The binder in this example, a nanobody, covered a mostly β-strand surface of an HMA domain-containing protein from Chloroflexota. Hydrophobic and acidic side chains lie side by side there, with a short loop at one edge.

Target: MNDPCKIKLVQRIISEEENHKKQHAYLSISGLNCPNCATRVRNALINSIGVTDAIIDHADGLGEVTFNPDLIRPANFVEIVSKAGGDGVHSYSAMLIE

Starting nanobody: QVQLQESGGGLVQAGGSLRLSCAASGNTSSIASMGWYRQAPGKEREFVASILNVGYTRYADSVKGRFTISRDNAKNTVYLQMNSLKPEDTAVYYCAVAYRFISRDGRGADYWGQGTQVTVSS

The structures and outcomes described here were computed with a structural model and have not been checked by experiment. Numbering is sequential along each chain, with no antibody scheme applied.

At the start, the binder's CDR2 placed L52 against target Y26, V54 against I97 and E98, and Y56 against L62 and I97, while R58 paired with D57 and D60. In CDR3, R100 reached target H24, D53, E64 and T66, F101 lay across I55, D57, L62 and E64, and R104 paired with D60. This design was the first running best.

## Variant 1: V54Y

For the V54Y variant, the interface with the target was predicted to bind far worse. Binder V54 had rested against target I97 and E98, but with tyrosine the model could not place the nanobody reliably. The larger, hydroxyl-bearing side chain may have fitted poorly, though no new contacts were available to show why.

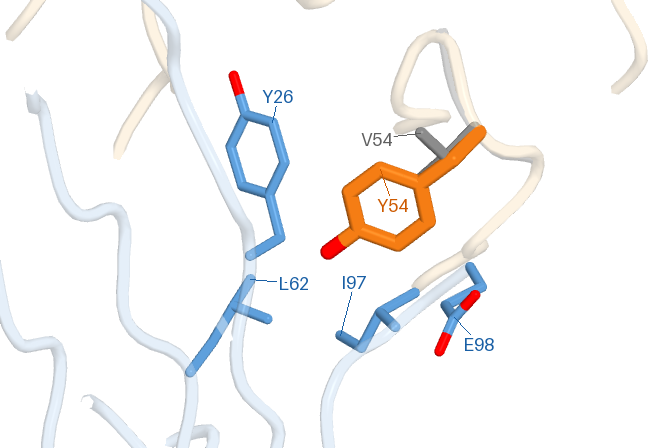
V54Y laid onto the earlier design's pose near target Y26, L62, I97 and E98, with the old side chain gray, the new one orange and target residues blue. Only one of the repeated predictions is pictured each time, with dashes for its possible hydrogen bonds; a bond that most other predictions lack is treated as absent in the text.

## Variant 2: L52Q

Predicted binding under L52Q was severely impaired. The binder's leucine had leaned on the ring of target Y26, and glutamine left no dependable pose. A polar amide is probably a poor substitute for that hydrophobic contact.

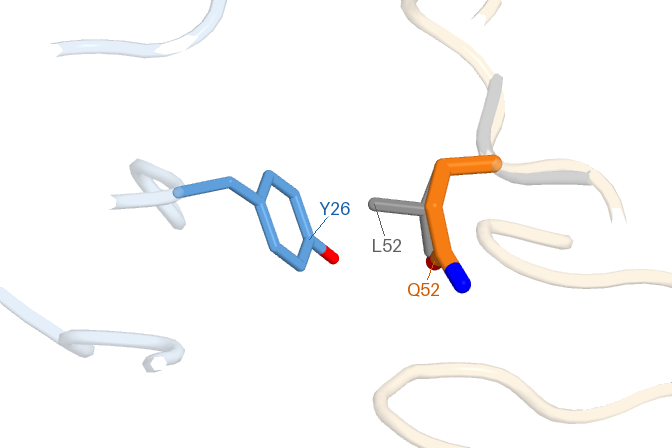
L52Q laid onto the earlier design's pose, beside target Y26.

## Variant 3: L52Y/F101M

Against the running best, L52Y/F101M was computed to be worse. It altered both the contact with target Y26 and the CDR3 ring covering I55 and L62. The pose became uncertain, and neither replacement could be blamed individually.

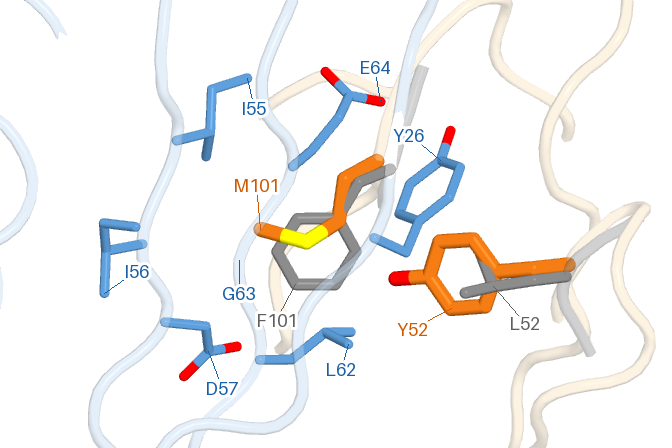
L52Y/F101M with target Y26, I55, D57, L62 and E64.

## Variant 4: L52P

The L52P variant was expected to bind far worse, and it had no convincing docked position. Proline has less reach toward target Y26 than leucine and also restricts the backbone, so it may have distorted CDR2.

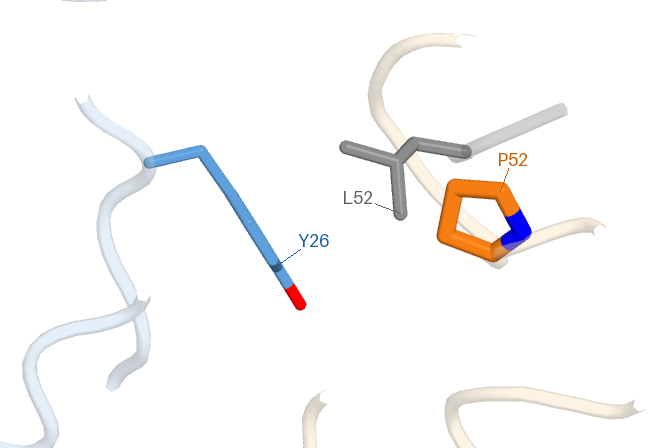
L52P beside target Y26.

## Variant 5: Y56L/F101W

Modelled binding suffered badly under Y56L/F101W. Both original binder rings had touched target L62, with Y56 also reaching I97. Shrinking one and enlarging the other may have spoiled their shared fit, but the resulting pose was too uncertain to tell.

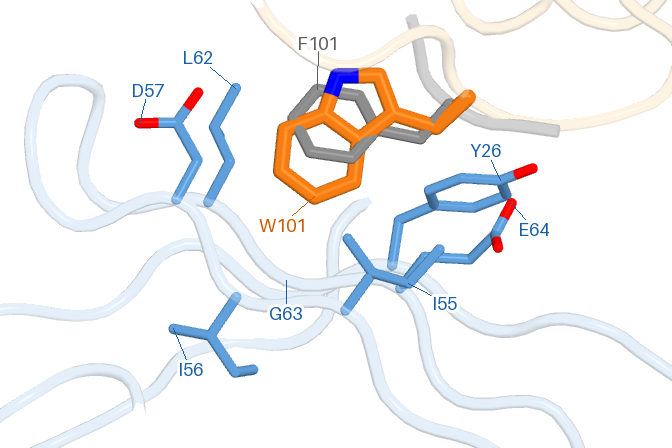
F101W with target Y26, I55, D57, L62 and E64.

## Variant 6: Y56G/R58H

Y56G/R58H came out far worse than the running best in the prediction, with no trustworthy pose. Glycine removed the ring that had covered target L62 and I97. Histidine, short and mostly neutral, is ill suited to inherit arginine's salt bridges to D57 and D60. Either loss could have mattered.

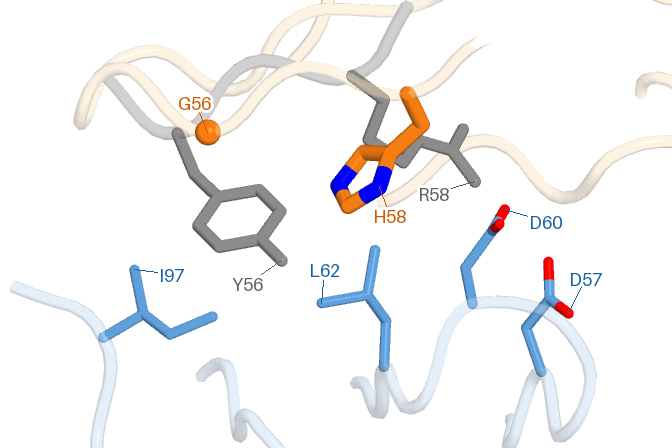
Y56G/R58H with target D57, D60, L62 and I97.

## Variant 7: Y56V/R100F

For Y56V/R100F, the interface was predicted to bind far worse, and its geometry was unresolved. Binder R100 had formed salt bridges with target D53 and E64 and a hydrogen bond with T66, none of which a phenyl ring can supply. Valine also offered less surface to L62 and I97, so the causes were entangled.

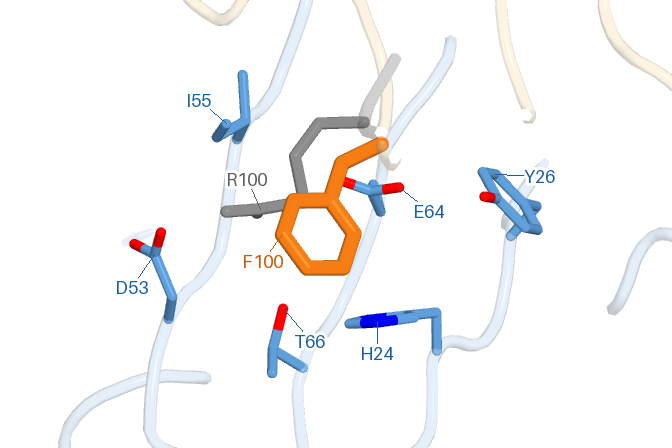
R100F with target H24, D53, I55, E64 and T66.

## Variant 8: R104A

Binding under R104A was predicted to be impaired. The CDR3 arginine had formed a salt bridge with D60 in the target's loop, and with alanine the model settled on no clear pose. Charge and bulk were removed together, so either might have been what was missed.

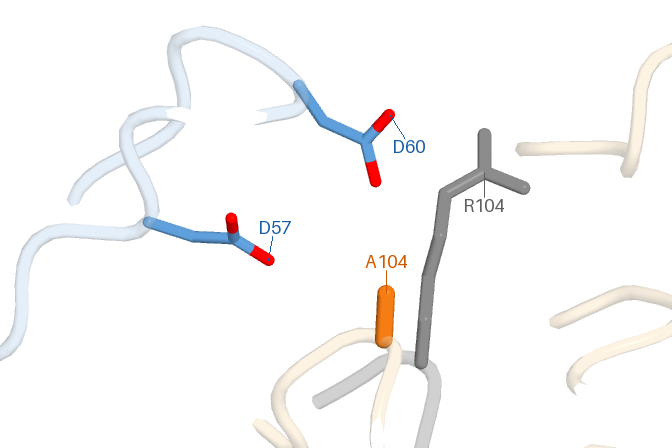
R104A near target D57 and D60.

## Variant 9: R58N

Compared with the running best, R58N was modelled as worse, without a reliable placement. Binder R58 had bridged target D57 and D60. Asparagine can form hydrogen bonds, but it probably lacked the reach and charge to hold both aspartates.

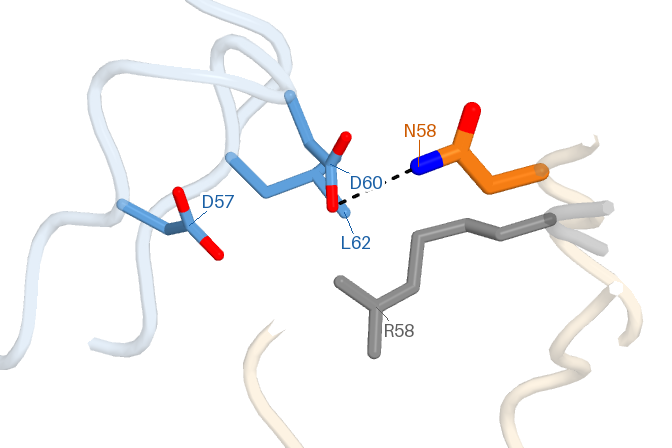
R58N near target D57, D60 and L62.

## Variant 10: F101L

The F101L variant was predicted to bind far better. Leucine kept the packing on target I55, L62 and E64, along with the backbone hydrogen bond to E64, but no longer touched D57. In CDR2, binder V54 now met target Y26. A smaller, branched side chain may have seated more comfortably on the strands without pressing a ring against an aspartate. F101L became the running best.

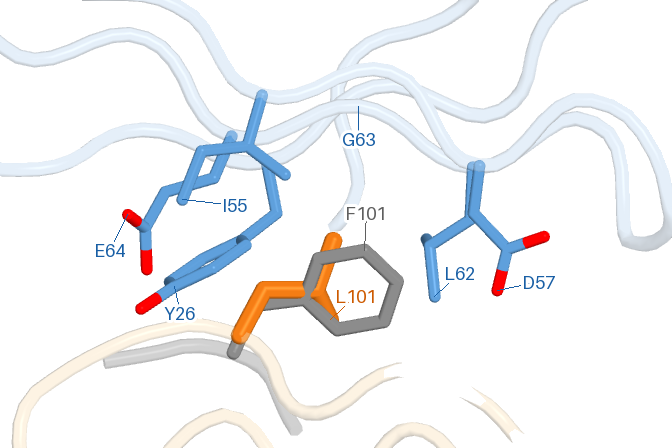
F101L with target Y26, I55, D57, L62 and E64.

## Variant 11: V54S

Computed binding was strongly impaired under V54S. Binder V54 had been resting on target Y26, whereas serine only grazed I97 and E98. L101 gained a contact with target G63, but that apparently could not offset the lost hydrophobic surface.

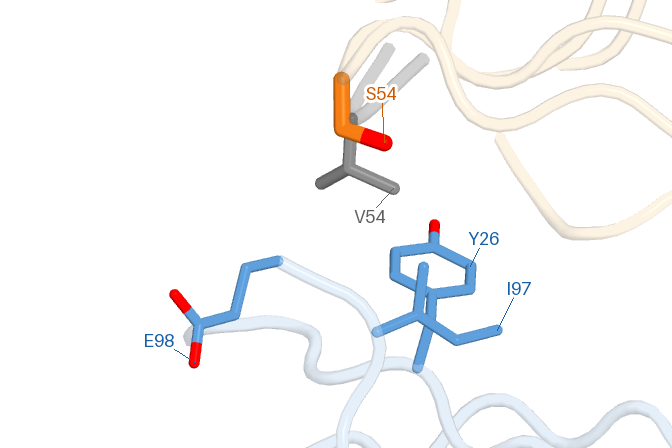
V54S with target Y26, I97 and E98.

## Variant 12: V54F/S103R

Relative to the running best, V54F/S103R was predicted to be better. Binder F54 spanned target Y26, I97 and E98, where valine had held only Y26. R103 lay against target I55 and D57, where serine had made no lasting contact. Binder L101 also reached G63, and R104 gained packing on A59 and a backbone hydrogen bond to D57.

Both replacements added contact surface, so neither could take sole credit. The contrast with V54Y hinted that tyrosine's hydroxyl, more than its ring, was the difficulty, although the backgrounds differed. Both were carried forward with F101L as the running best.

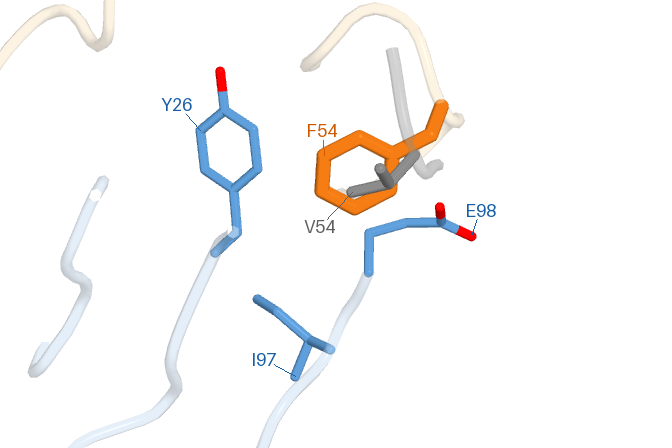
V54F with target Y26, I97 and E98.

## Variant 13: R103D

For the R103D variant, the interface was expected to bind worse. The binder's arginine had stretched along target I55 and D57, while aspartate scarcely reached D57. The likely costs were lost packing and a negative charge beside an acidic surface.

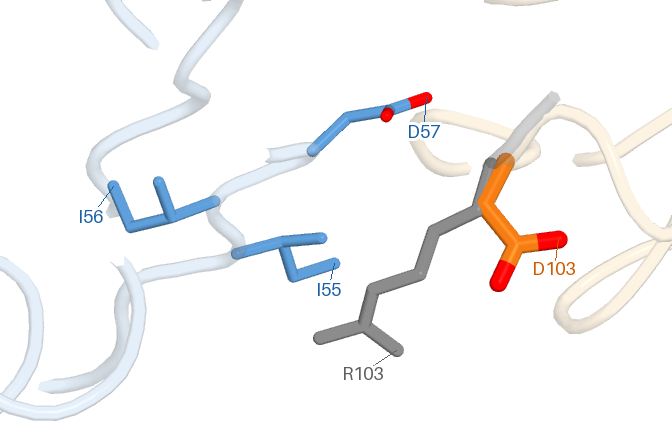
R103D with target I55, I56 and D57.

## Variant 14: L52Y/Y56D

Binding under L52Y/Y56D was modelled as impaired. Binder position 52 traded target Y26 for L62, and F54 also reached L62. D56 gave up L62 and only brushed I97. Binder R58 lost its salt bridges to D57 and D60, gaining a hydrogen bond to the D60 backbone. The new aspartate may have competed for that arginine, but the two replacements were not separated.

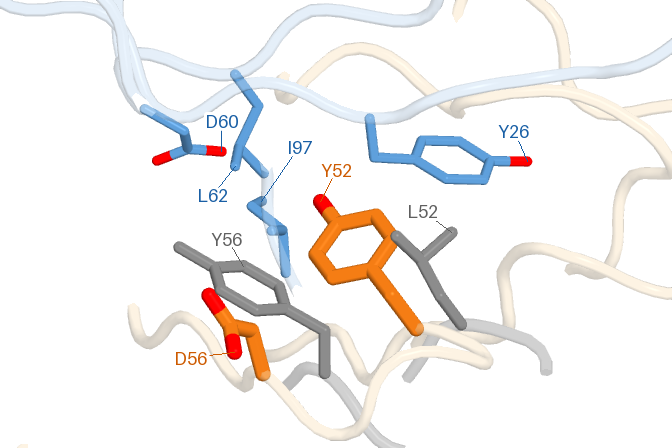
L52Y/Y56D with target Y26, D60, L62 and I97.

## Variant 15: F54L/R58K

Set against the running best, F54L/R58K was computed to be far worse. Binder L54 kept target Y26 and I97 but lost E98. K58 still lay against D60 and L62 but formed neither of arginine's salt bridges, and R104 slipped off target A59. Lysine may be unable to span the aspartates as a guanidinium group does, though the change at 54 could also have contributed.

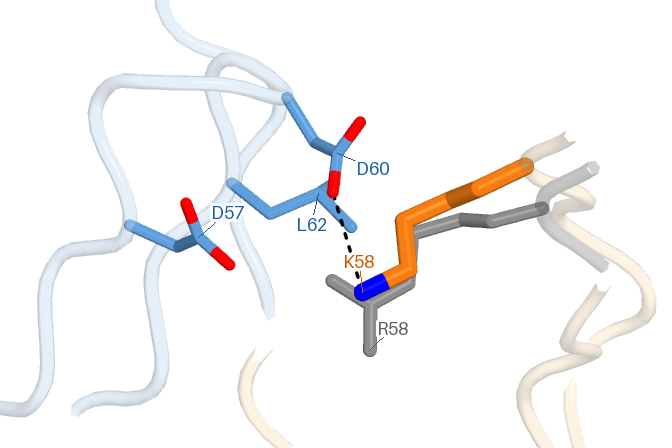
R58K with target D57, D60 and L62.

## Variant 16: L101K

The L101K variant was predicted to bind worse. Lysine retained leucine's packing and backbone hydrogen bond, and even added salt bridges to target D57 and D60. However, binder R58 lost its bridge to D57, R104 lost its bridge to D60, and Y56 left L62. The new charge seemed to displace existing partners while making a largely hydrophobic site more polar.

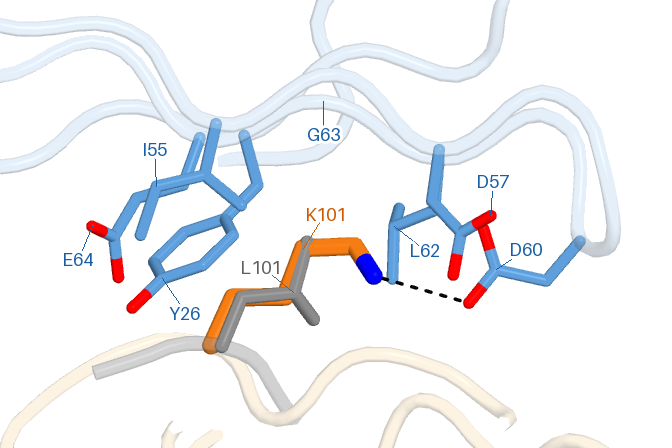
L101K with target I55, D57, D60, L62 and E64.

## Variant 17: F54Y/I102P

Predicted binding was heavily impaired under F54Y/I102P, and no credible pose emerged. Binder F54 had covered target Y26, I97 and E98, while I102 had only skimmed D57. The result echoed V54Y, but proline could equally have bent CDR3 next to the backbone hydrogen bond made by L101.

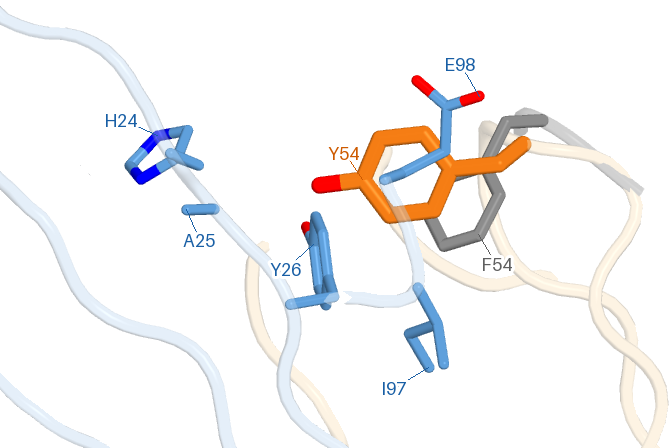
F54Y laid onto the earlier design's pose, near target Y26, I97 and E98.

## Variant 18: R104I

R104I was modelled as better than the running best. Isoleucine kept the backbone hydrogen bond to target D57 and the packing on A59 and D60, but gave up the D60 salt bridge. Binder R58 stopped packing on D60 while remaining paired with it. These contacts alone did not explain the gain. Taken with R104A, tested on an earlier background, the result suggested that bulk against the loop mattered more than charge. R104I was carried into the running best.

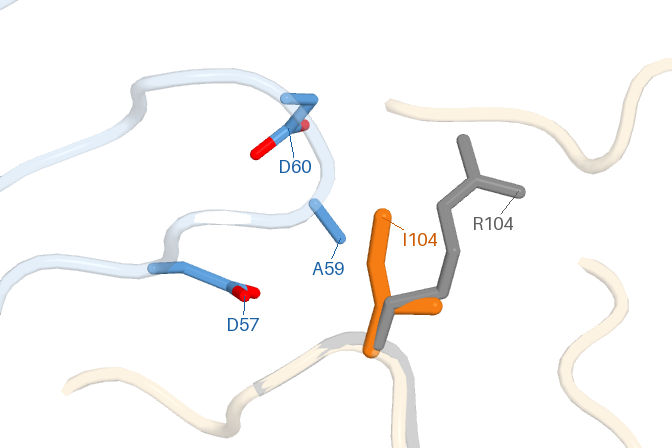
R104I with target D57, A59 and D60.

## Variant 19: R100I

For the R100I variant, the interface was predicted to bind far worse, and the pose was no longer dependable. Binder R100 had packed on target H24, I55 and E64, paired with D53 and E64, and hydrogen-bonded to T66. Isoleucine can make none of those polar links, which plausibly explains the loss and fits the result for Y56V/R100F.

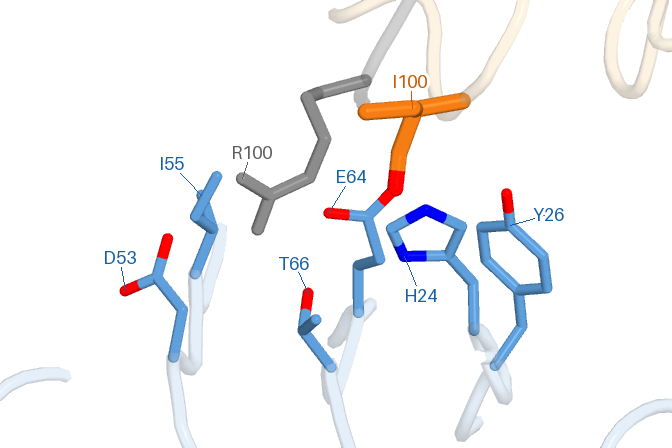
R100I with target H24, D53, I55, E64 and T66.

## The resulting design and the target's preferences

The best design overall carried V54F/F101L/S103R/R104I. It was predicted to bind far better than the start, with a confidently modelled interface.

Final nanobody: QVQLQESGGGLVQAGGSLRLSCAASGNTSSIASMGWYRQAPGKEREFVASILNFGYTRYADSVKGRFTISRDNAKNTVYLQMNSLKPEDTAVYYCAVAYRLIRIDGRGADYWGQGTQVTVSS

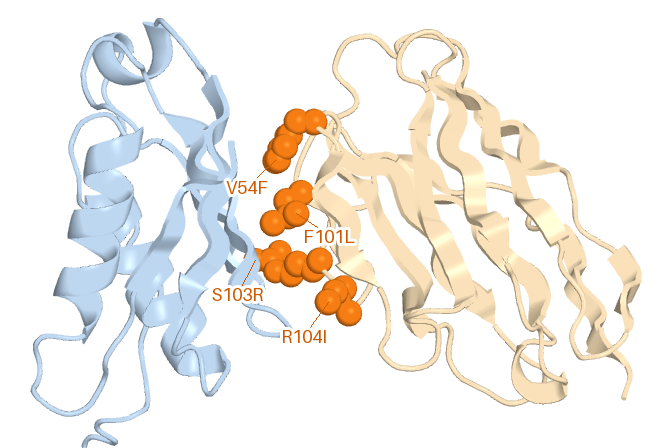
The whole final complex, with the target pale blue, the binder pale orange and side chains that differ from the start shown as orange spheres.

The predictions favored a hydrophobic core flanked by well-placed arginines. In the binder's CDR3, leucine at 101 suited target I55 and L62 better than phenylalanine or lysine. In CDR2, the preferred set was leucine at 52 against Y26, phenylalanine at 54 across Y26, I97 and E98, and tyrosine at 56 over L62 and I97. The evidence for F54 and Y56 came only from paired replacements.

Arginine was favored at binder position 100 for target D53 and E64, and at 58 for D57 and D60. It also beat aspartate at 103, alongside I55 and D57. At 104, isoleucine against the target's loop did better than arginine.

The predictions argued against glutamine or proline at 52, serine or tyrosine at 54, alanine at 104, and giving up R58 or R100. Even on this acidic surface, they did not favor extra positive charge aimed at aspartates that already had partners.